# A nanobody against an actinomycete helix-turn-helix regulator

The starting design was a nanobody that sat across an arginine-rich surface of its target, a helix-turn-helix transcriptional regulator from Actinomycetes. All structures and outcomes described here were computed, and none was measured. Residues are numbered sequentially along each chain, without an antibody numbering scheme.

Target sequence: MDESSPTKRGAHFTTPSLGELFREARRSAGLSAQSVAEASGLSIDTVRSIESGRTVSPAFTTVARLASVLEMSLDRMSEAAQVDERDS

Starting nanobody: QVQLVESGGGLVQPGGSLRLSCAASGSIDFIYTMGWYRQAPGEQRESVASMNPVGSTKYADSVKGRFTISRDNAKNTVALQMNSLKPEDTAVYYCHADIETPDGDGDYWGQGTQVTVSS

In silico complex, binder last:
Amino acid sequence: MDESSPTKRGAHFTTPSLGELFREARRSAGLSAQSVAEASGLSIDTVRSIESGRTVSPAFTTVARLASVLEMSLDRMSEAAQVDERDS
Amino acid sequence: QVQLVESGGGLVQPGGSLRLSCAASGSIDFIYTMGWYRQAPGEQRESVASMNPVGSTKYADSVKGRFTISRDNAKNTVALQMNSLKPEDTAVYYCHADIETPDGDGDYWGQGTQVTVSS
């Protein structure tokens, strides 16, 4: 357990959803929603809708565009997508 | 710029109830998750409850069935109804919000409100 990472690990949360993965990746990269939208060819509302959970199952091409801009692992995205499809 | 203002803490007997409230104000473009964390002396801050913009909730196992989170997206507020309080719920409770601002995204925290459950 990393004592220097104070708070976000205290709860026993499940595997993150796709939206949560995108949100954390973008924040970790220090990128604004606007810059990611522009780089991926998506509207800022689309980025926000995916990251917030409003769009639970985005089109694969949309996911691929975001993942490419954020340099995200396909394995992590596949796991999160399966969890979203099977569970709440 | 962005400010989270909490209210509702206090001293209560075991079995009692408290309602915490928190409002976010300032230069806000979008609010993702809002929620509550708590920290007892000598312990790490832990997540208590959270809610995303579409109403999906998460609760720590220790509070399920006793605490209820609610959120008003129009007012940028989040509340925590705490029922059947126990001495082990004693902690400083912090409002948390994951906020997109014109200057960047980040985690924002209230200053904390003390909840004390003691006979």

The binder's CDR3 presented D98, E100, D105 and D107 to the target's K8, R23, R26, R27 and R48. In CDR1, F30 and Y32 lay against the target helix bearing R48 and S52. CDR2 reached target S52 and R54 on one side and F13 and E20 on the other. Each trial made one or more swaps in the parent sequence, the best design up to that point, and was compared with it.

## CDR3 and the basic face

Trial 1 combined D29T, D98F and P102R. Binder D98 had formed salt bridges with target R23 and R27, while D29 only grazed target R48 and P102 had no consistent partner. The variant ranked worse and could not be placed reliably on the target. Removing two acids and adding an arginine probably suited this positive surface poorly.

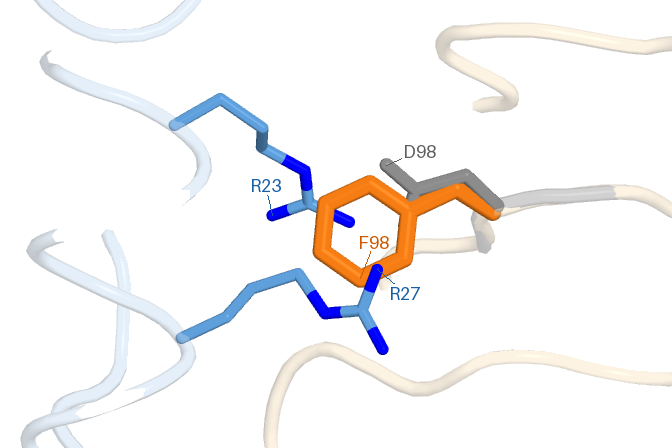
D98F overlaid on the parent's pose near target R23 and R27, with the old side chain gray, the new one orange and target residues blue. Dashes in these pictures mark polar contacts in a single prediction; the text goes by what most predictions agree on, which may be fewer bonds.

Trial 2 tested I99N alone, at a binder residue that just brushed target R23. Predicted binding was reduced, and the pose became uncertain. So faint a contact hardly explains this, although isoleucine may have supported the loop's shape.

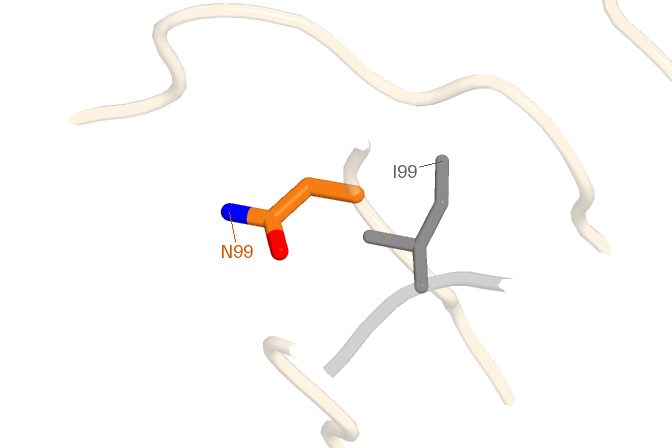
I99N, with no target residue close enough to be drawn.

In trial 3, D107E lengthened the binder acid that paired with target K8 and R27. The modelled interface deteriorated, leaving no dependable pose. Since the charge was preserved, the reach of the side chain seemed to matter too.

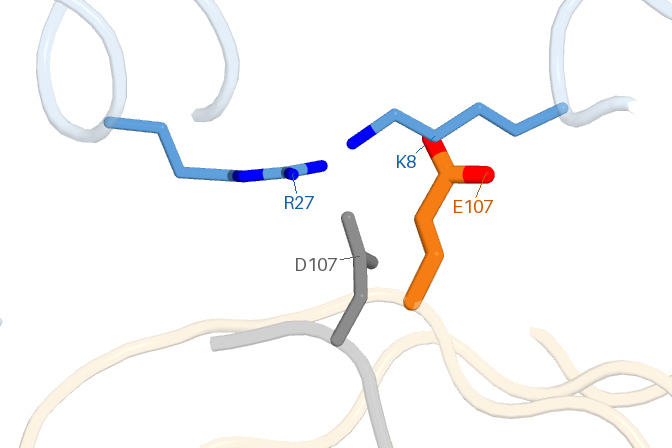
D107E beside target K8 and R27.

## CDR1 and the neighbouring loops

Trial 4 paired V54K with D105I. Binder V54 had rested against target R54, and D105 had bridged target R23 and R26. The design was predicted to bind worse, with no well-defined placement. Either putting lysine beside an arginine or removing a carboxylate could have been responsible.

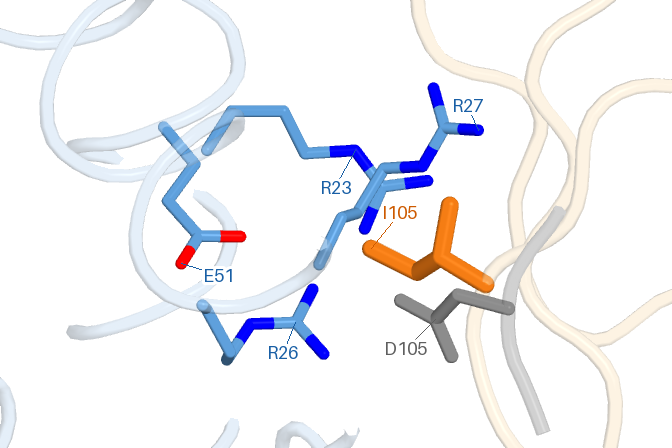
D105I overlaid on the parent's pose, with target R23, R26, R27 and E51.

Trial 5 joined D105I to F30L and Y32G. Binder F30 had covered target R48 and S52, while Y32 lay against target R23, R48, E51 and S52 and hydrogen-bonded to R26 and E51. Predicted affinity was lower, and the complex was poorly defined. Losing both rings plausibly removed much of the contact surface, but the missing acid confounded that reading.

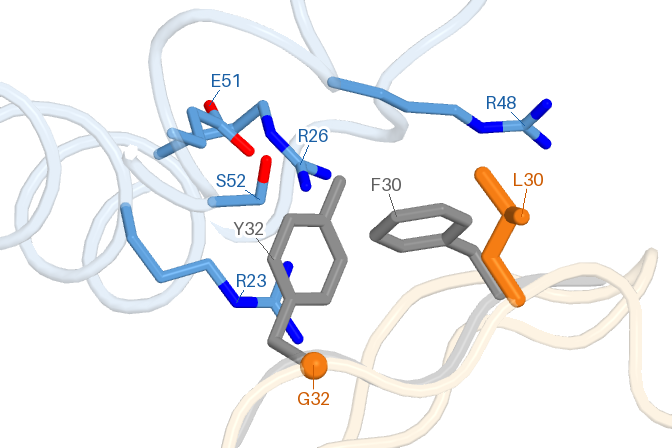
Y32G and F30L overlaid on the parent's pose, with target R23, R26, R48, E51 and S52.

Trial 6 made Y32K, D105I and D107L, replacing the same tyrosine and two acids that had engaged target K8, R23, R26 and R27. This combination ranked worse and yielded no trustworthy pose. Each swap made the binder more positive, which probably disfavored its approach to the arginines.

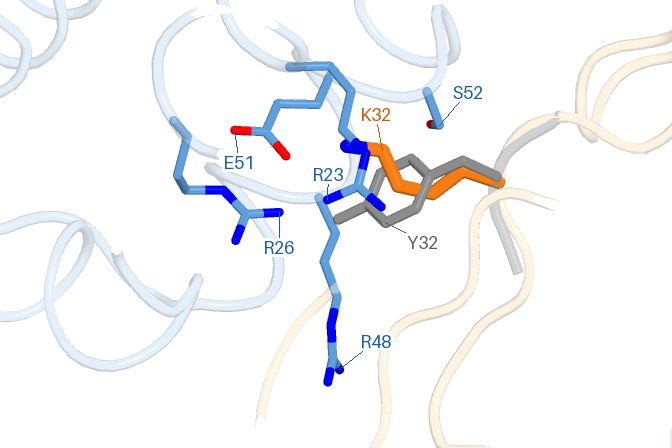
Y32K overlaid on the parent's pose, among target R23, R26, R48, E51 and S52.

Trial 7 introduced N52F, E100Y and D105S. Binder N52 had lightly touched target S52, E100 had paired with target R48, and D105 with R23 and R26. Predicted binding was reduced, and the docking was again uncertain. Hydroxyl groups were probably poor substitutes for charged partners, though the phenylalanine may also have interfered.

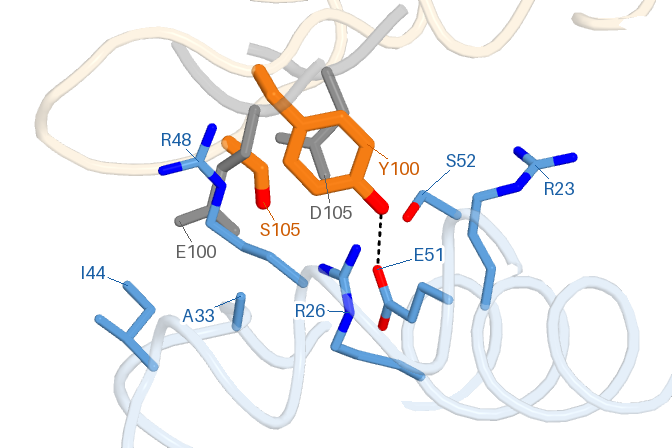
E100Y and D105S, with target residues including R23, R26 and R48.

The single swap of trial 8, G106P, altered a binder glycine that skimmed target R27. The ranking was about the same, so the parent sequence was retained. Proline made no lasting contact, and the loop apparently tolerated a stiffer backbone here.

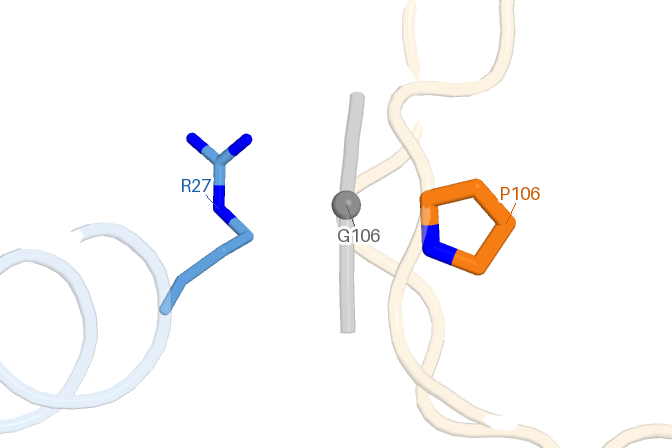
G106P near target R27.

Trial 9 combined Y32P, I99N and G106H, changing the binder's tyrosine near target R26 and E51 and its marginal contacts with R23 and R27. The modelled interface deteriorated, and no clear arrangement emerged. I99N had been unfavorable alone, so the loss could not be assigned to the missing ring.

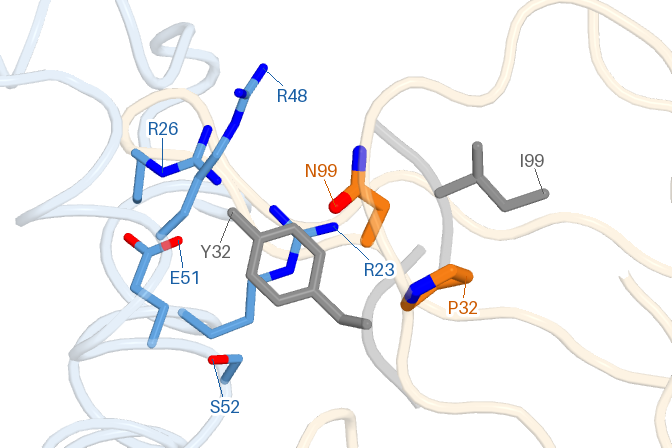
Y32P and I99N overlaid on the parent's pose, with target R23, R26, R48, E51 and S52.

In trial 10, F30P and D107A replaced the binder's ring against target R48 and S52 and its acid beside K8 and R27. The variant was predicted to bind worse and lacked a reliable pose. Lost packing, lost charge pairing or a backbone distorted by proline could each account for this.

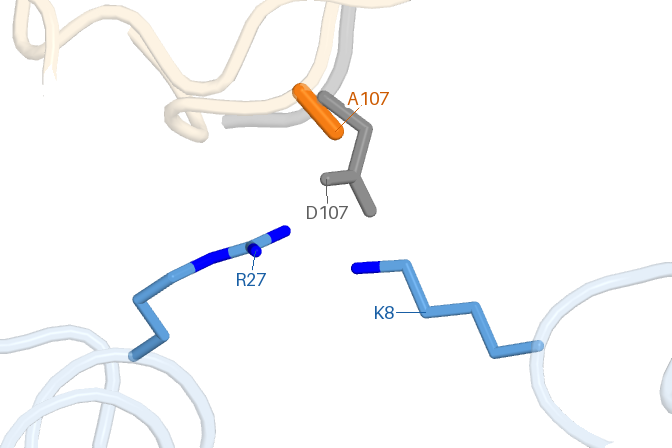
D107A overlaid on the parent's pose, with target K8 and R27.

## CDR2 and the surface around target E20

Trial 11 made P53Y, S56L and K58R. Binder P53 had lain against target S52, S56 had no regular partner, and K58 touched target F13 while pairing with E20. Predicted binding was improved, and this became the parent sequence. Y53 spanned target S52 and R54, and L56 brushed target S17, E20 and E85. R58 kept the salt bridge and hydrogen-bonded to the backbone of target T15. Arginine's branched tip can serve several acceptors at once, which may have helped, although no swap was isolated.

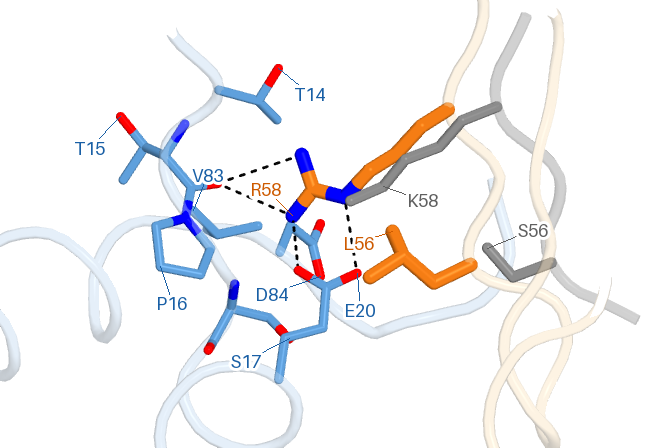
K58R and S56L, with target residues including T15, S17 and E20.

## CDR3 and the aromatic contact in CDR1

Trial 12 tested D103S, at a binder acid with no persistent target contact. Predicted binding was essentially unchanged, and the swap was not kept. Serine found no partner either, suggesting that a CDR3 acid mattered little unless it met the target.

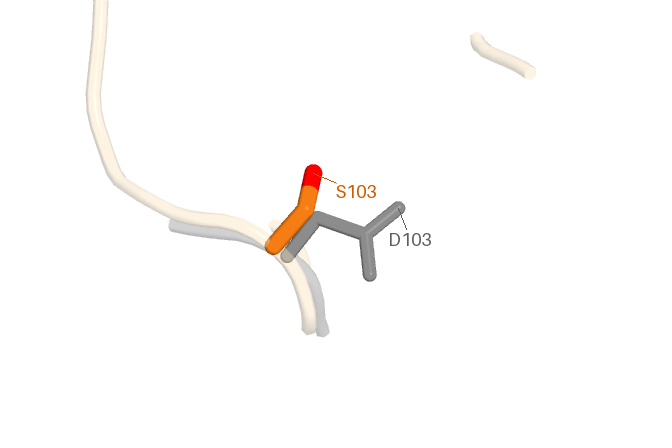
D103S, with no target residue within drawing range.

In trial 13, Y32W enlarged the binder ring that lay against target R23, E51 and S52 and hydrogen-bonded to R26 and E51. The design ranked far worse, and its placement became unreliable. Tryptophan is bulkier and lacks the hydroxyl, so the site probably required tyrosine's particular shape or hydrogen bonding.

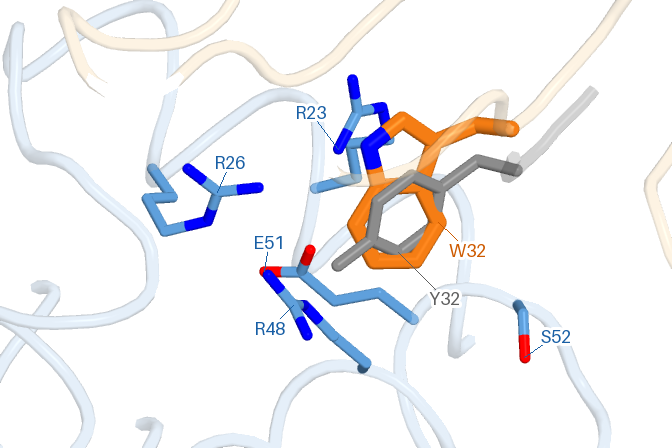
Y32W among target R23, R26, R48, E51 and S52.

Trial 14 repeated Y32W and added G106N, at the binder glycine bordering target R27. Predicted affinity was far lower, again without a credible pose. The tryptophan was sufficient to explain this, so little was learned about the asparagine.

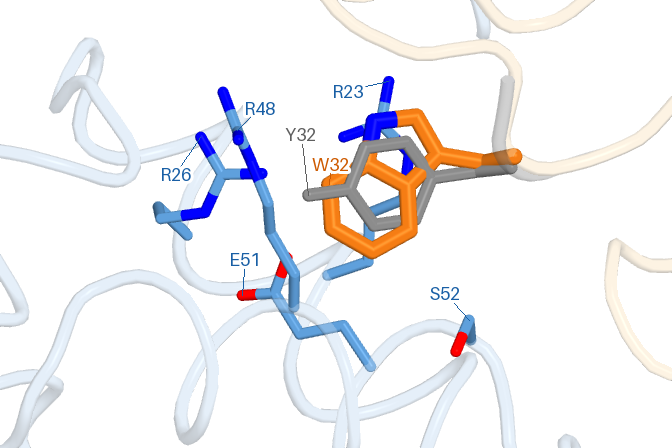
Y32W in the double variant, with target R23, R26, R48, E51 and S52.

## The CDR2 turn and the acids of CDR3

Trial 15, V54G, removed the binder side chain resting on target G53 and R54. The modelled interface improved greatly, and the swap was carried forward. The backbones of binder G54 and Y53 now hydrogen-bonded to the backbone of target S52, as did N52, although Y32 lost its bond to target E51. Glycine's small size and flexibility probably let the turn settle close enough for main-chain pairing.

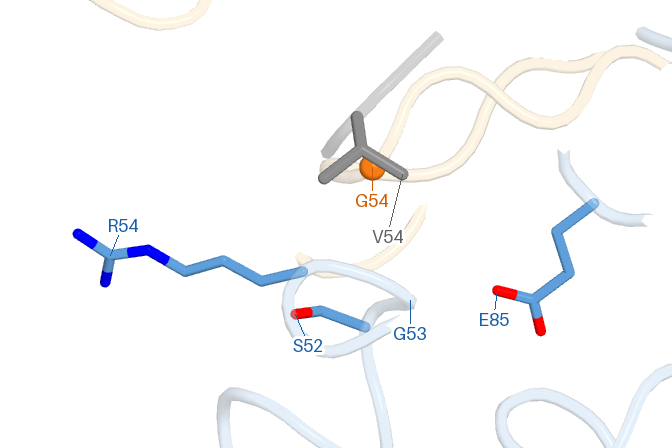
V54G beside target S52, G53, R54 and E85.

Trial 16 combined G54V, T57K and R58K. Binder G54 had bonded to target S52, T57 had grazed target S88, and R58 had engaged target T15 and E20. The result ranked far worse. Valine returned to target G53 and R54, and binder N52 lost its hold on target S52. K58 kept the E20 salt bridge without the T15 bond, while K57 only skimmed target D87. Restoring valine probably accounted for much of the loss, given the preceding trial.

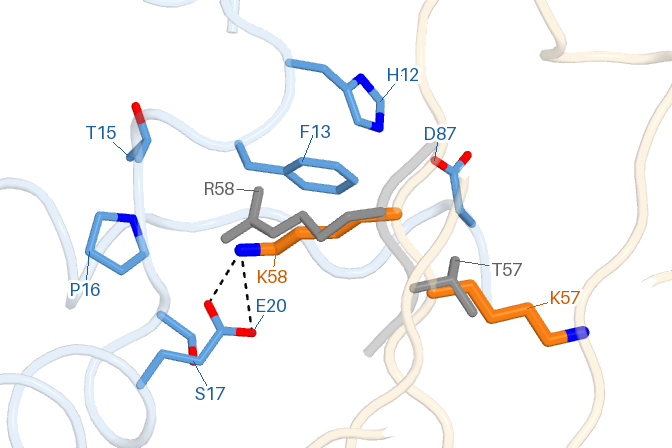
R58K and T57K, with target residues including F13, T15, E20 and D87.

Trial 17 paired N52T with G106N. Binder N52 had hydrogen-bonded to the backbone of target S52, and G106 lay at the edge of target R27. The variant was predicted to bind better and became the parent sequence. T52 leaned against target E20, and binder G55 and T57 gained hydrogen bonds to target D87, while Y53 gave up its backbone bond to target S52. N106 remained peripheral. The contacts suggested a CDR2 adjustment driven by threonine, but that swap was never tested alone.

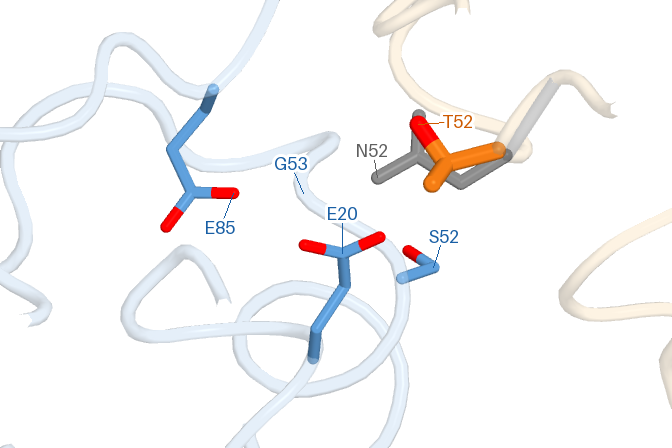
N52T with target E20, S52, G53 and E85.

In trial 18, D98E extended the binder acid bridging target R23 and R27. Predicted binding was sharply reduced. Glutamate kept those salt bridges, yet CDR2 lost its T52 contact with target E20 and backbone bonds to target D87. The extra length may have nudged the binder enough to disturb that distant patch.

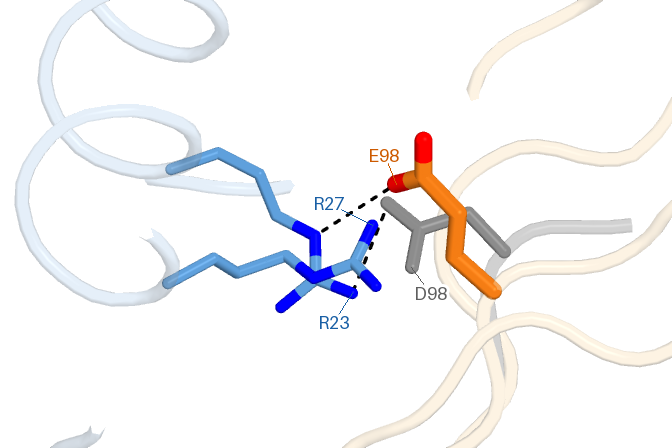
D98E with target R23 and R27.

Trial 19 made L56N and R58Y. Binder L56 had loosely touched target S17, E20 and the stretch from D84 to D87, while R58 had engaged target T14, T15 and E20. Predicted affinity was far lower, and the pose shifted. N56 and Y58 merely grazed target G53 and T14, respectively, and backbone bonds to target D87 disappeared. Neutral tyrosine could not preserve the E20 salt bridge, a likely contributor, though losing leucine may also have mattered.

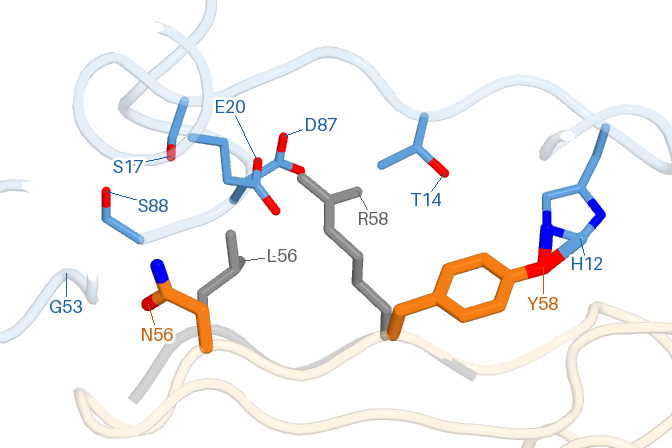
R58Y and L56N, with target residues including T14, E20, G53 and D87.

## What the target wants from a binder

The best design overall came from trial 17 and carried N52T, P53Y, V54G, S56L, K58R and G106N. It ranked far better than the start, and its interface was modelled with confidence.

Final nanobody: QVQLVESGGGLVQPGGSLRLSCAASGSIDFIYTMGWYRQAPGEQRESVASMTYGGLTRYADSVKGRFTISRDNAKNTVALQMNSLKPEDTAVYYCHADIETPDGDNDYWGQGTQVTVSS

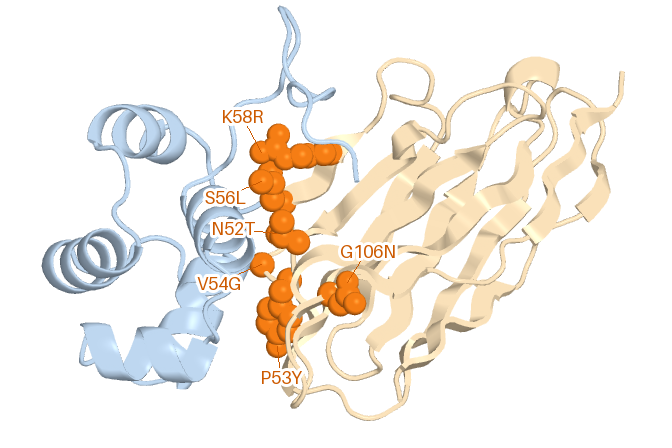
The final complex, with the target pale blue, the binder pale orange and side chains that differ from the start as orange spheres.

The predictions favored binder acids at 98, 100, 105 and 107, facing target R23, R26, R27 and R48. Aspartate was preferred to glutamate at 98 and 107, whereas the evidence at 100 and 105 came only from combined swaps. They also favored keeping binder Y32 against target R23, R26, E51 and S52, along with I99 and, less certainly, F30.

In CDR2, the clearest preference was for glycine at 54, allowing backbone contact with target S52. The favored combination also placed Y53 against target S52 and R54, T52 and R58 at target E20, and G55 and T57 at target D87, with L56 alongside. Binder positions 103 and 106 tolerated some change. The predictions argued against removing or lengthening the paired acids, adding positive charge opposite the arginines, putting tryptophan at 32, or crowding the turn at 54.